Designing a minibinder for a DUF4123 protein

A tryptophan sits amid the leucines and charged side chains of the binding site on this target, a DUF4123 domain-containing protein from Burkholderiales. All structures, and all verdicts on binding, come from computation rather than measurement.

Target: MNAAALATAQIRSALWDRPDGRVHAVVDGGVIPGLLERLQAGQSVGWDCLQRGALKPEAAAQAAYIVELQPEADLTGWLLGEACTAFEGWGVLMTSNRPLLAMREHSRDLAEVRTPEGRRRPWRWWDPELLALLLPGLAPSQLDAFFAAGQQLVCPGARRWTWWQRLDGVLDSQVRERVN

Starting binder: MSDEELLELIKKVLDVLIRRAKKYGDLDEEDIVDYVLEMYKGQGLNEDIIKVVREYAAKNFNK

This is the structural model for those sequences.
């Protein structure tokens, strides 16, 4: 059916398929050096750290950030293009009709593991390698947590792109190859 | 999914989590085990699977 590889423009079109759709990226500062500086200097108007509370500069540089992408922004073109080859596994995209604040809270809720002593620990749920292994093995109620915002999860790659969604309680996925 | 298939999947997830924890220092062995058991509890984890998960994590995290 969709054996043809995707060009960057087709990826962009698929991500903003709905007229009122929004796209958020969770981007790992531990994978992209200088991510925070790029966000501060860019034209993106909406981004925030997934770590709650104040961070020391070194931790802020390594943190994950959620960014509302605009289809024509320079940051968008870079993340969908060069970043996918230069920084494999940089993060995940989410398509939805939800605003940044809702997607930030959803993303933060996913990012914590509770220890037996009740202490919360960060965990990198936005790792595409981890998502590809984890999602197919989860029970329906646990998948409900990952898709609670009604979003599609999109794992970018240098070549392989995977769209994940829930359809009537069933995990659904589509794998597409990108051109280049 | 058979128990054998589930355990093979869990080991792959543990490998990724261990690699990340060693790189970032954000999770310890106990955290990783607790997370995997929580995430897969809906699959009906029996005591034999849980034992293997704990042994696998202990061996691979501490090497």
């Amino acid at each position: 059916m969709n054996a043809a590889a995707l060009a960057t423009a087709q990826i962009r079109s698929a991500l903003w398929d709905r007229p009122d759709g929004r796209v958020h990226a969770v981007v790992d500062g531990g994978v992209i050096p200088g991510l925070l500086e790029r966000l501060q200097a860019g034209q993106s108007v909406g981004w925030d750290c997934l770590q709650r509370g104040a961070l020391k500069p070194e931790a802020a540089a390594q943190a994950a950030y959620i960014v509302e992408l605009q289809p024509e922004a320079d940051l968008t073109g870079w993340l969908l293009g060069e970043a996918c080859t230069a920084f494999e596994g940089w993060g995940v995209l989410m398509t939805s009709n939800r605003p940044l604040l809702a997607m930030r809270e959803h993303s933060r809720d996913l990012a914590e593991v509770r220890t037996p002593e009740g202490r919360r620990r960060p965990w990198r749920w936005w790792d595409p390698e981890l998502l590809a292994l984890l999602l197919p093995g989860l029970a329906p109620s646990q998948l409900d947590a990952f898709f609670a915002a009604g979003q599609q999860l999109v794992c970018p790659g240098a070549r392989r792109w995977t769209w994940w969604q829930r359809l009537d309680g069933v995990l659904d996925s589509q794998v597409r190859e990108r051109v280049n | 999914m058979s128990d054998e298939e589930l355990l093979e999947l869990i080991k792959k997830v543990l490998d990724v989590l261990i690699r990340r924890a060693k790189k970032y220092g954000d999770l310890d062995e106990e955290d990783i085990v607790d997370y995997v058991l929580e995430m897969y509890k809906g699959q009906g984890l029996n005591e034999d699977i849980i034992k293997v998960v704990r042994e696998y994590a202990a061996k691979n995290f501490n090497k």

The tryptophan is W123. Residues numbered above 100 are the target's, and the rest are the binder's unless stated otherwise. Each candidate is compared with the baseline, the best design so far.

1. Problem: True or false: L9F with M39L boosts affinity. Solution: False; predicted affinity falls, and the baseline stands. In helix 1, F9 only grazes L133, which L9 lay against. In helix 2, L39 loses methionine's contacts with L134, L138 and F146. Poorer nonpolar packing is a plausible cause.

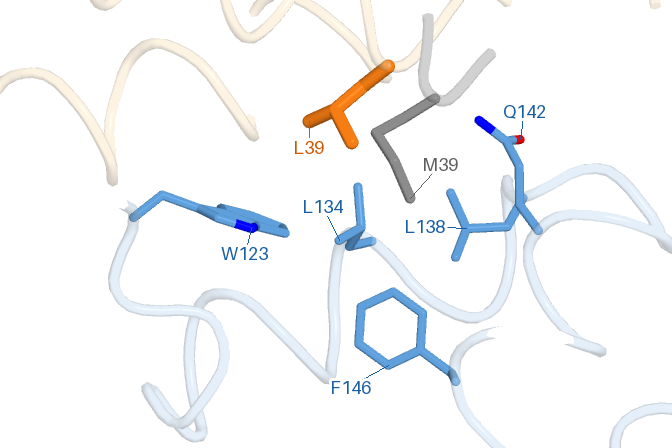
M39L near target W123, L134, L138 and F146, with the old side chain gray, the new one orange and target residues blue. Only one of the repeated predictions is pictured each time, with dashes for its possible hydrogen bonds; the discussion ignores those that don't recur across predictions.

2. Problem: If E38M is the only difference, does binding stay the same? Solution: Yes, it is predicted to, so the baseline stays. This helix 2 position loses its backbone hydrogen bond to Q142, and methionine merely brushes V113, R114 and Q142. The glutamate seems dispensable.

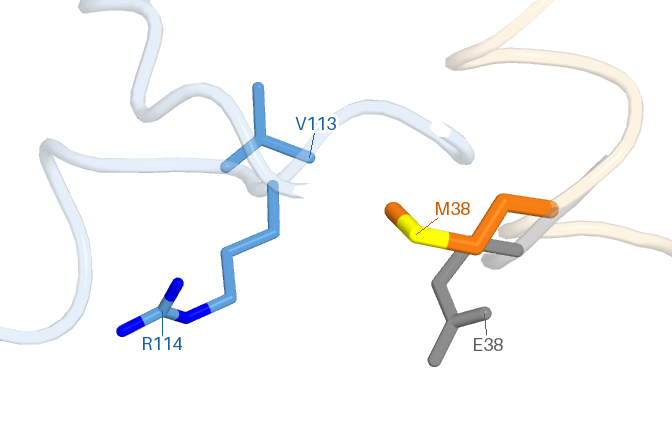
E38M beside target V113 and R114.

3. Problem: Would you keep or drop L27V, D28Q and G42S together? Solution: Either way; predicted binding hardly shifts, and the baseline remains. In the loop, V27 gives up leucine's contact with R121, while Q28 loses a faint one. S42 in helix 2, like glycine, only skims A139 and Q142.

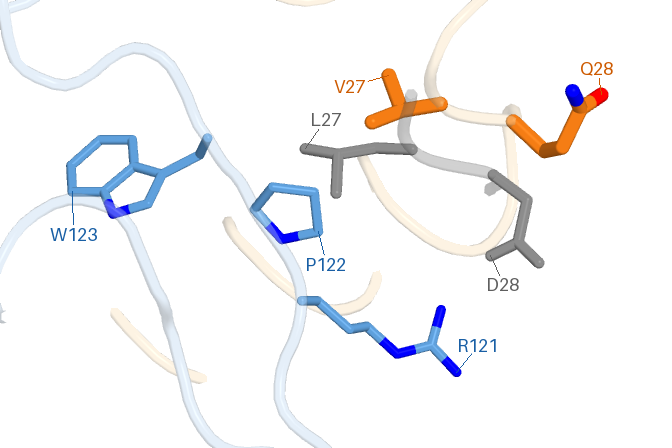
L27V and D28Q near target R121, P122 and W123.

4. Problem: Is the candidate with Y24D and Y40G a stronger binder? Solution: No, it is modelled as weaker and is discarded. In helix 1, Y24 rested against R124 and the target's G30. D24 forms a salt bridge with R124, but D26 loses its own. G40 in helix 2 abandons L134 and G137. Losing either ring could be responsible.

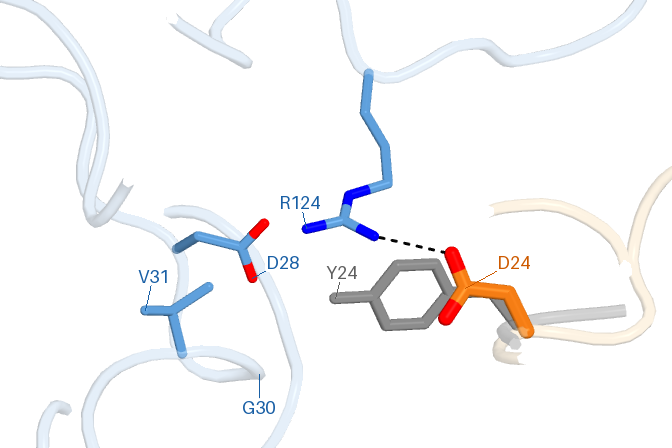
Y24D with the target's D28, G30, V31 and R124.

5. Problem: Could you tell me whether K12P is likely to hurt the interaction? Solution: No, it is predicted to help, and this becomes the baseline. Proline touches L133 as lysine did, while V13 gains L134 and L9 leaves L133. Proline usually strains a helix, but here it may reseat helix 1 against the leucines.

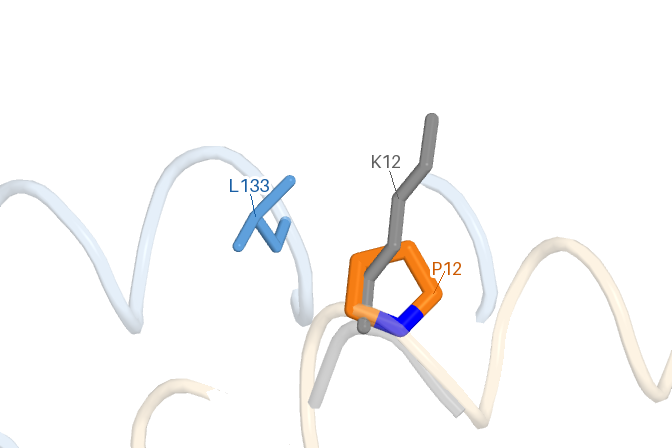
K12P beside target L133.

6. Problem: True or false: M39L alone boosts affinity. Solution: False; computed affinity drops, so M39 stays. Leucine retains the L134 contact and adds a backbone hydrogen bond to Q142, but V13 loses L134 and Y40 loses G137. In this setting, the branched side chain may unsettle its neighbours.

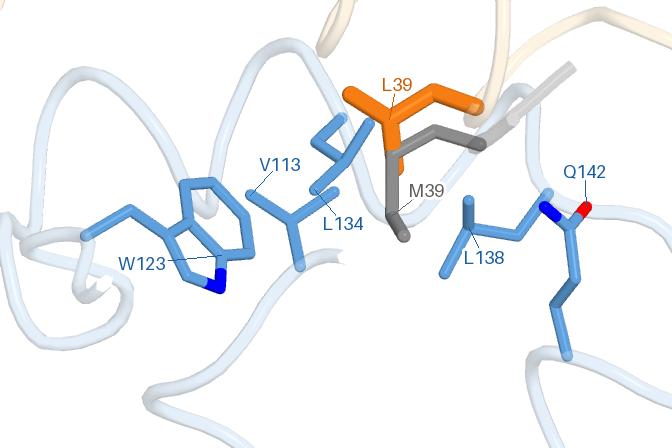
M39L near target W123, L134, L138 and Q142.

7. Problem: If V16L and Q43Y are the only differences, does binding stay the same? Solution: No, it is predicted to increase, and both enter the baseline. L16 in helix 1 adds L133 to valine's contacts with E129 and L130. Y43 in helix 2 keeps glutamine's hydrogen bond to the G137 backbone, adds one to the A139 backbone and lies across G137, L138 and A139. Either larger side chain may help by covering more surface.

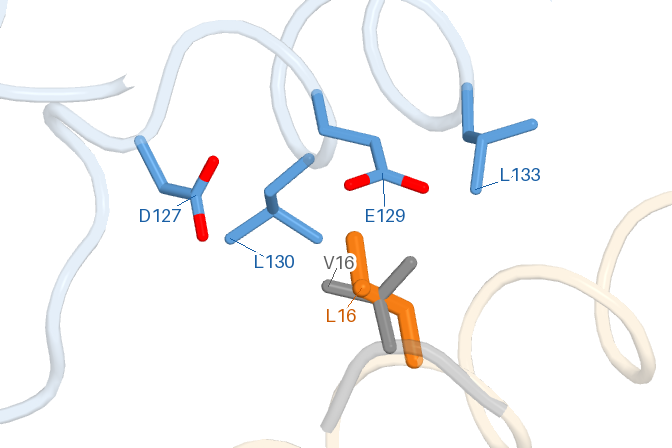
V16L near target E129, L130 and L133.

8. Problem: Would you keep or drop L17P, D28E and E38P together? Solution: Drop them; predicted binding suffers badly, and the binder cannot be placed reliably. In the baseline, L17 meets W123 and L130, D28 pairs with R119, and E38 contacts V113 and Q142. Prolines at these sites may distort both interface helices, though no substitution is isolated.

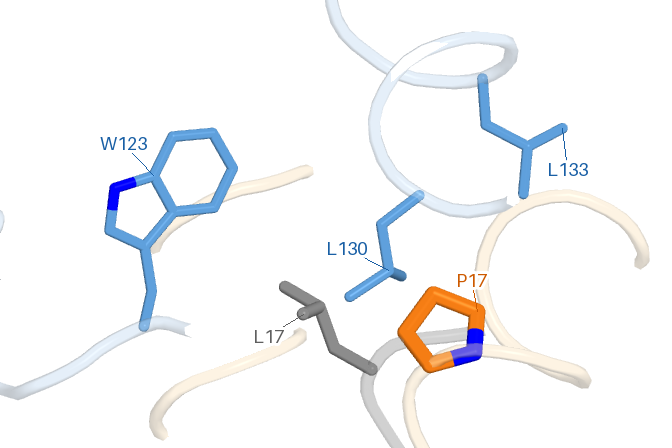
L17P near target W123, L130 and L133.

9. Problem: Is the candidate with L9K and Y35K a stronger binder? Solution: No, it is expected to bind about as well, and the baseline holds. K9 weakens leucine's contact with G137. In helix 2, Y35 lay against V113 and R121 through W123, hydrogen bonding to that stretch's backbone. K35 still touches W123 and bonds to the E112 backbone, which may compensate.

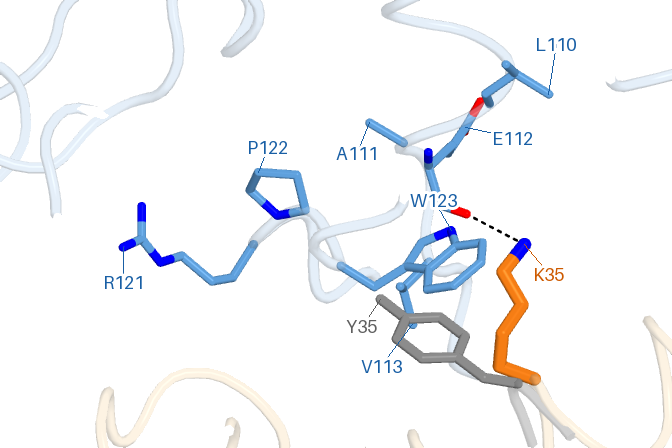
Y35K near target E112, V113, R121 and W123.

10. Problem: Could you tell me whether E30L with D31N is likely to hurt? Solution: No, predicted binding stays level, leaving the baseline in place. These helix 2 substitutions remove salt bridges to R119 and R121, though N31 still lies against R121. Relieving the repulsion between E30 and E117 may offset the loss.

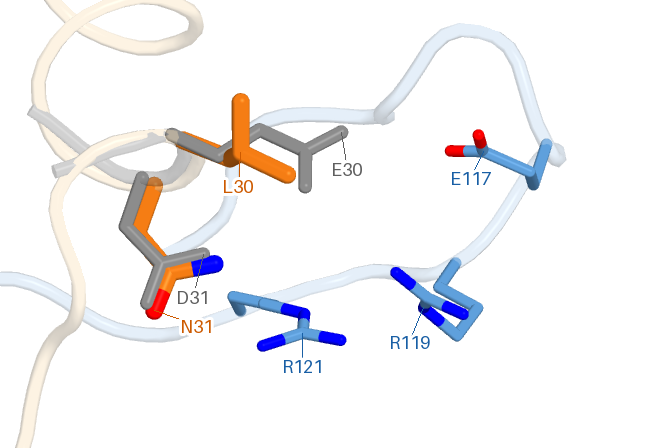
E30L and D31N near target E117, R119 and R121.

11. Problem: True or false: D26N with Y43R boosts affinity. Solution: False; modelled affinity declines, and neither is kept. Neutral N26 loses the loop's salt bridge to R124 and backbone hydrogen bond to R121. R43 bonds to the backbone of G137 and L138 but covers only A139. The missing charge, the missing ring or both could matter.

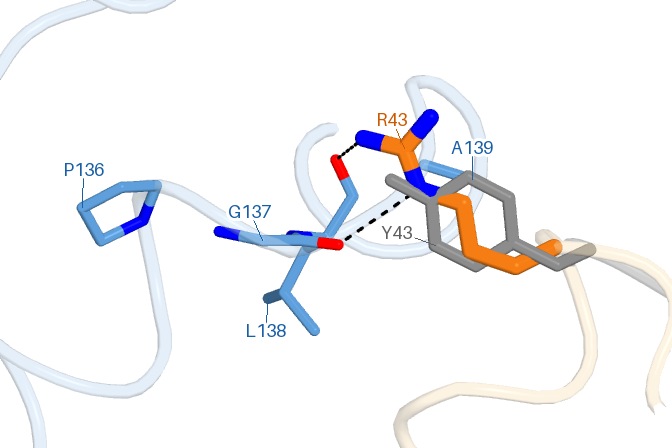
Y43R beside target G137, L138 and A139.

12. Problem: If D31F and D34N are the only differences, does binding stay the same? Solution: No, it is predicted to fall sharply, so both are rejected. F31 trades salt bridges with R119 and R121 for packing against V113, R121 and W123. N34 in helix 2 meets P116, where aspartate skimmed V113 and T115. Since D31N was tolerated alongside E30L, lost charge at 31 seems an incomplete explanation. The ring may intrude, as M39 loses W123.

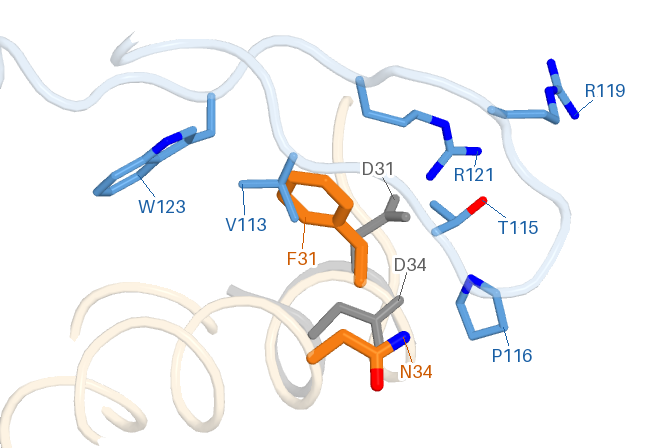
D31F and D34N near target V113, P116, R119, R121 and W123.

13. Problem: Would you keep or drop R20N with Y24Q? Solution: Drop them; computed binding weakens. In helix 1, short, neutral N20 cannot reproduce arginine's salt bridges to D127 and E129, and Q24 scarcely reaches R124, where tyrosine rested. Either loss could explain the decline.

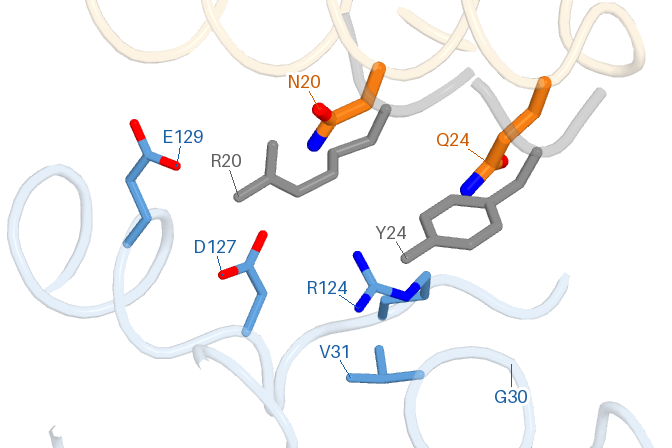
R20N and Y24Q near target R124, D127 and E129.

14. Problem: Is the candidate with Y35I, M39L and K59E a stronger binder? Solution: Yes, it is predicted to be stronger and becomes the baseline. I35 sheds tyrosine's hydrogen bonds but still nestles against V113, R121 and W123. L39 keeps W123 and L134 while losing F146, and D34 gains a salt bridge to R119. Position 59, in helix 3, has no lasting target contact before or after. M39L fared worse beside Y35, so its effect may depend on its neighbours.

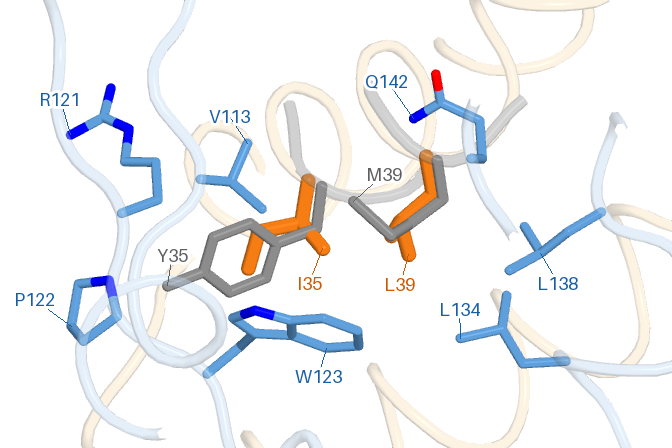
Y35I and M39L near target V113, R121, W123 and L134.

15. Problem: Could you tell me whether R19K, L27Q and E30M together are likely to hurt? Solution: No, the modelled interaction is about the same, and the baseline is retained. K19 in helix 1 loses arginine's salt bridge to E129. Q27 replaces leucine's packing against P122 with a hydrogen bond to its backbone, and position 30 still just grazes R121. These positions appear forgiving.

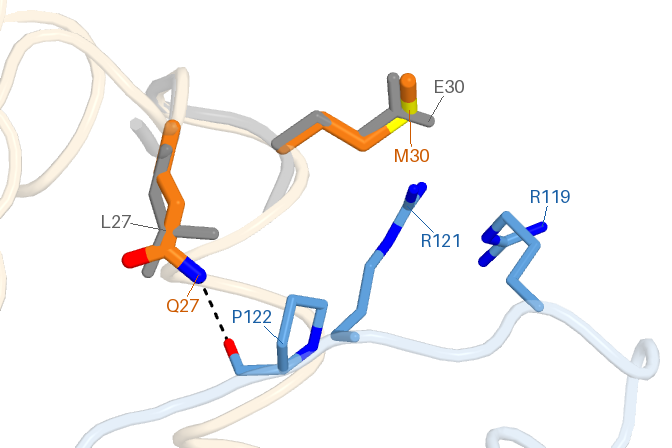
L27Q and E30M near target R119, R121 and P122.

16. Problem: True or false: P12L with L16E boosts affinity. Solution: False; predicted affinity drops, and both are set aside. L12 makes only slight contact with L133, where proline sat closely. E16 still meets L130 and L133 but brings negative charge near D127 and E129, and R20 loses its bridge to E129. Repulsion is a likely contributor.

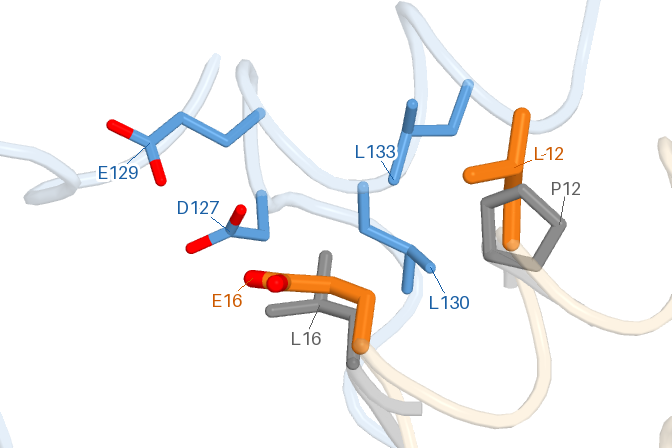
P12L and L16E near target D127, E129, L130 and L133.

The best design overall is candidate 14, carrying K12P, V16L, Y35I, M39L, Q43Y and K59E. It is predicted to bind far better than the start, with a confidently modelled interface.

Final binder: MSDEELLELIKPVLDLLIRRAKKYGDLDEEDIVDIVLELYKGYGLNEDIIKVVREYAAENFNK

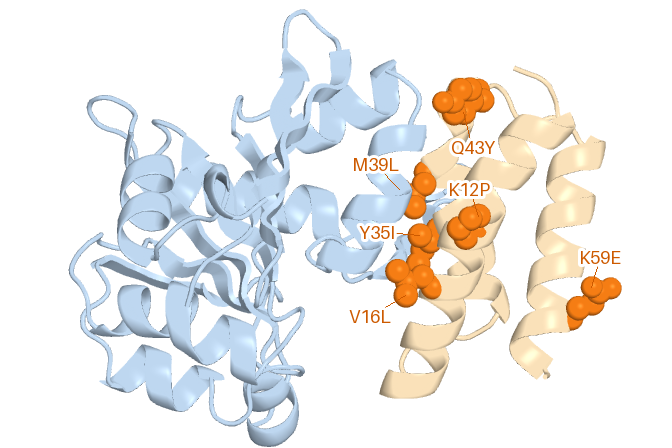
The final complex, with the target pale blue, the binder pale orange and side chains that differ from the start as orange spheres.

What does this target want? The predictions favor a nonpolar core, with P12, V13, L16 and L17 along L130, L133 and L134, and I35 and L39 against W123. Leucine at 39 is favored only in the company of Y35I and K59E. They also favor tyrosines at 24, 40 and 43, covering R124, L134 and the stretch from G137 to A139, respectively.

Around that core, the favored charges complement the target's: R20 faces D127 and E129, D26 faces R124, and D31 and D34 face the R119 and R121 patch. Positions 19, 27, 28 and 30 appear more flexible. The predictions argue against an acid at 16, a bulky ring at 31, prolines at 17 and 38, and removing R20, D26 or the tyrosines, although each warning comes from substitutions made in combination.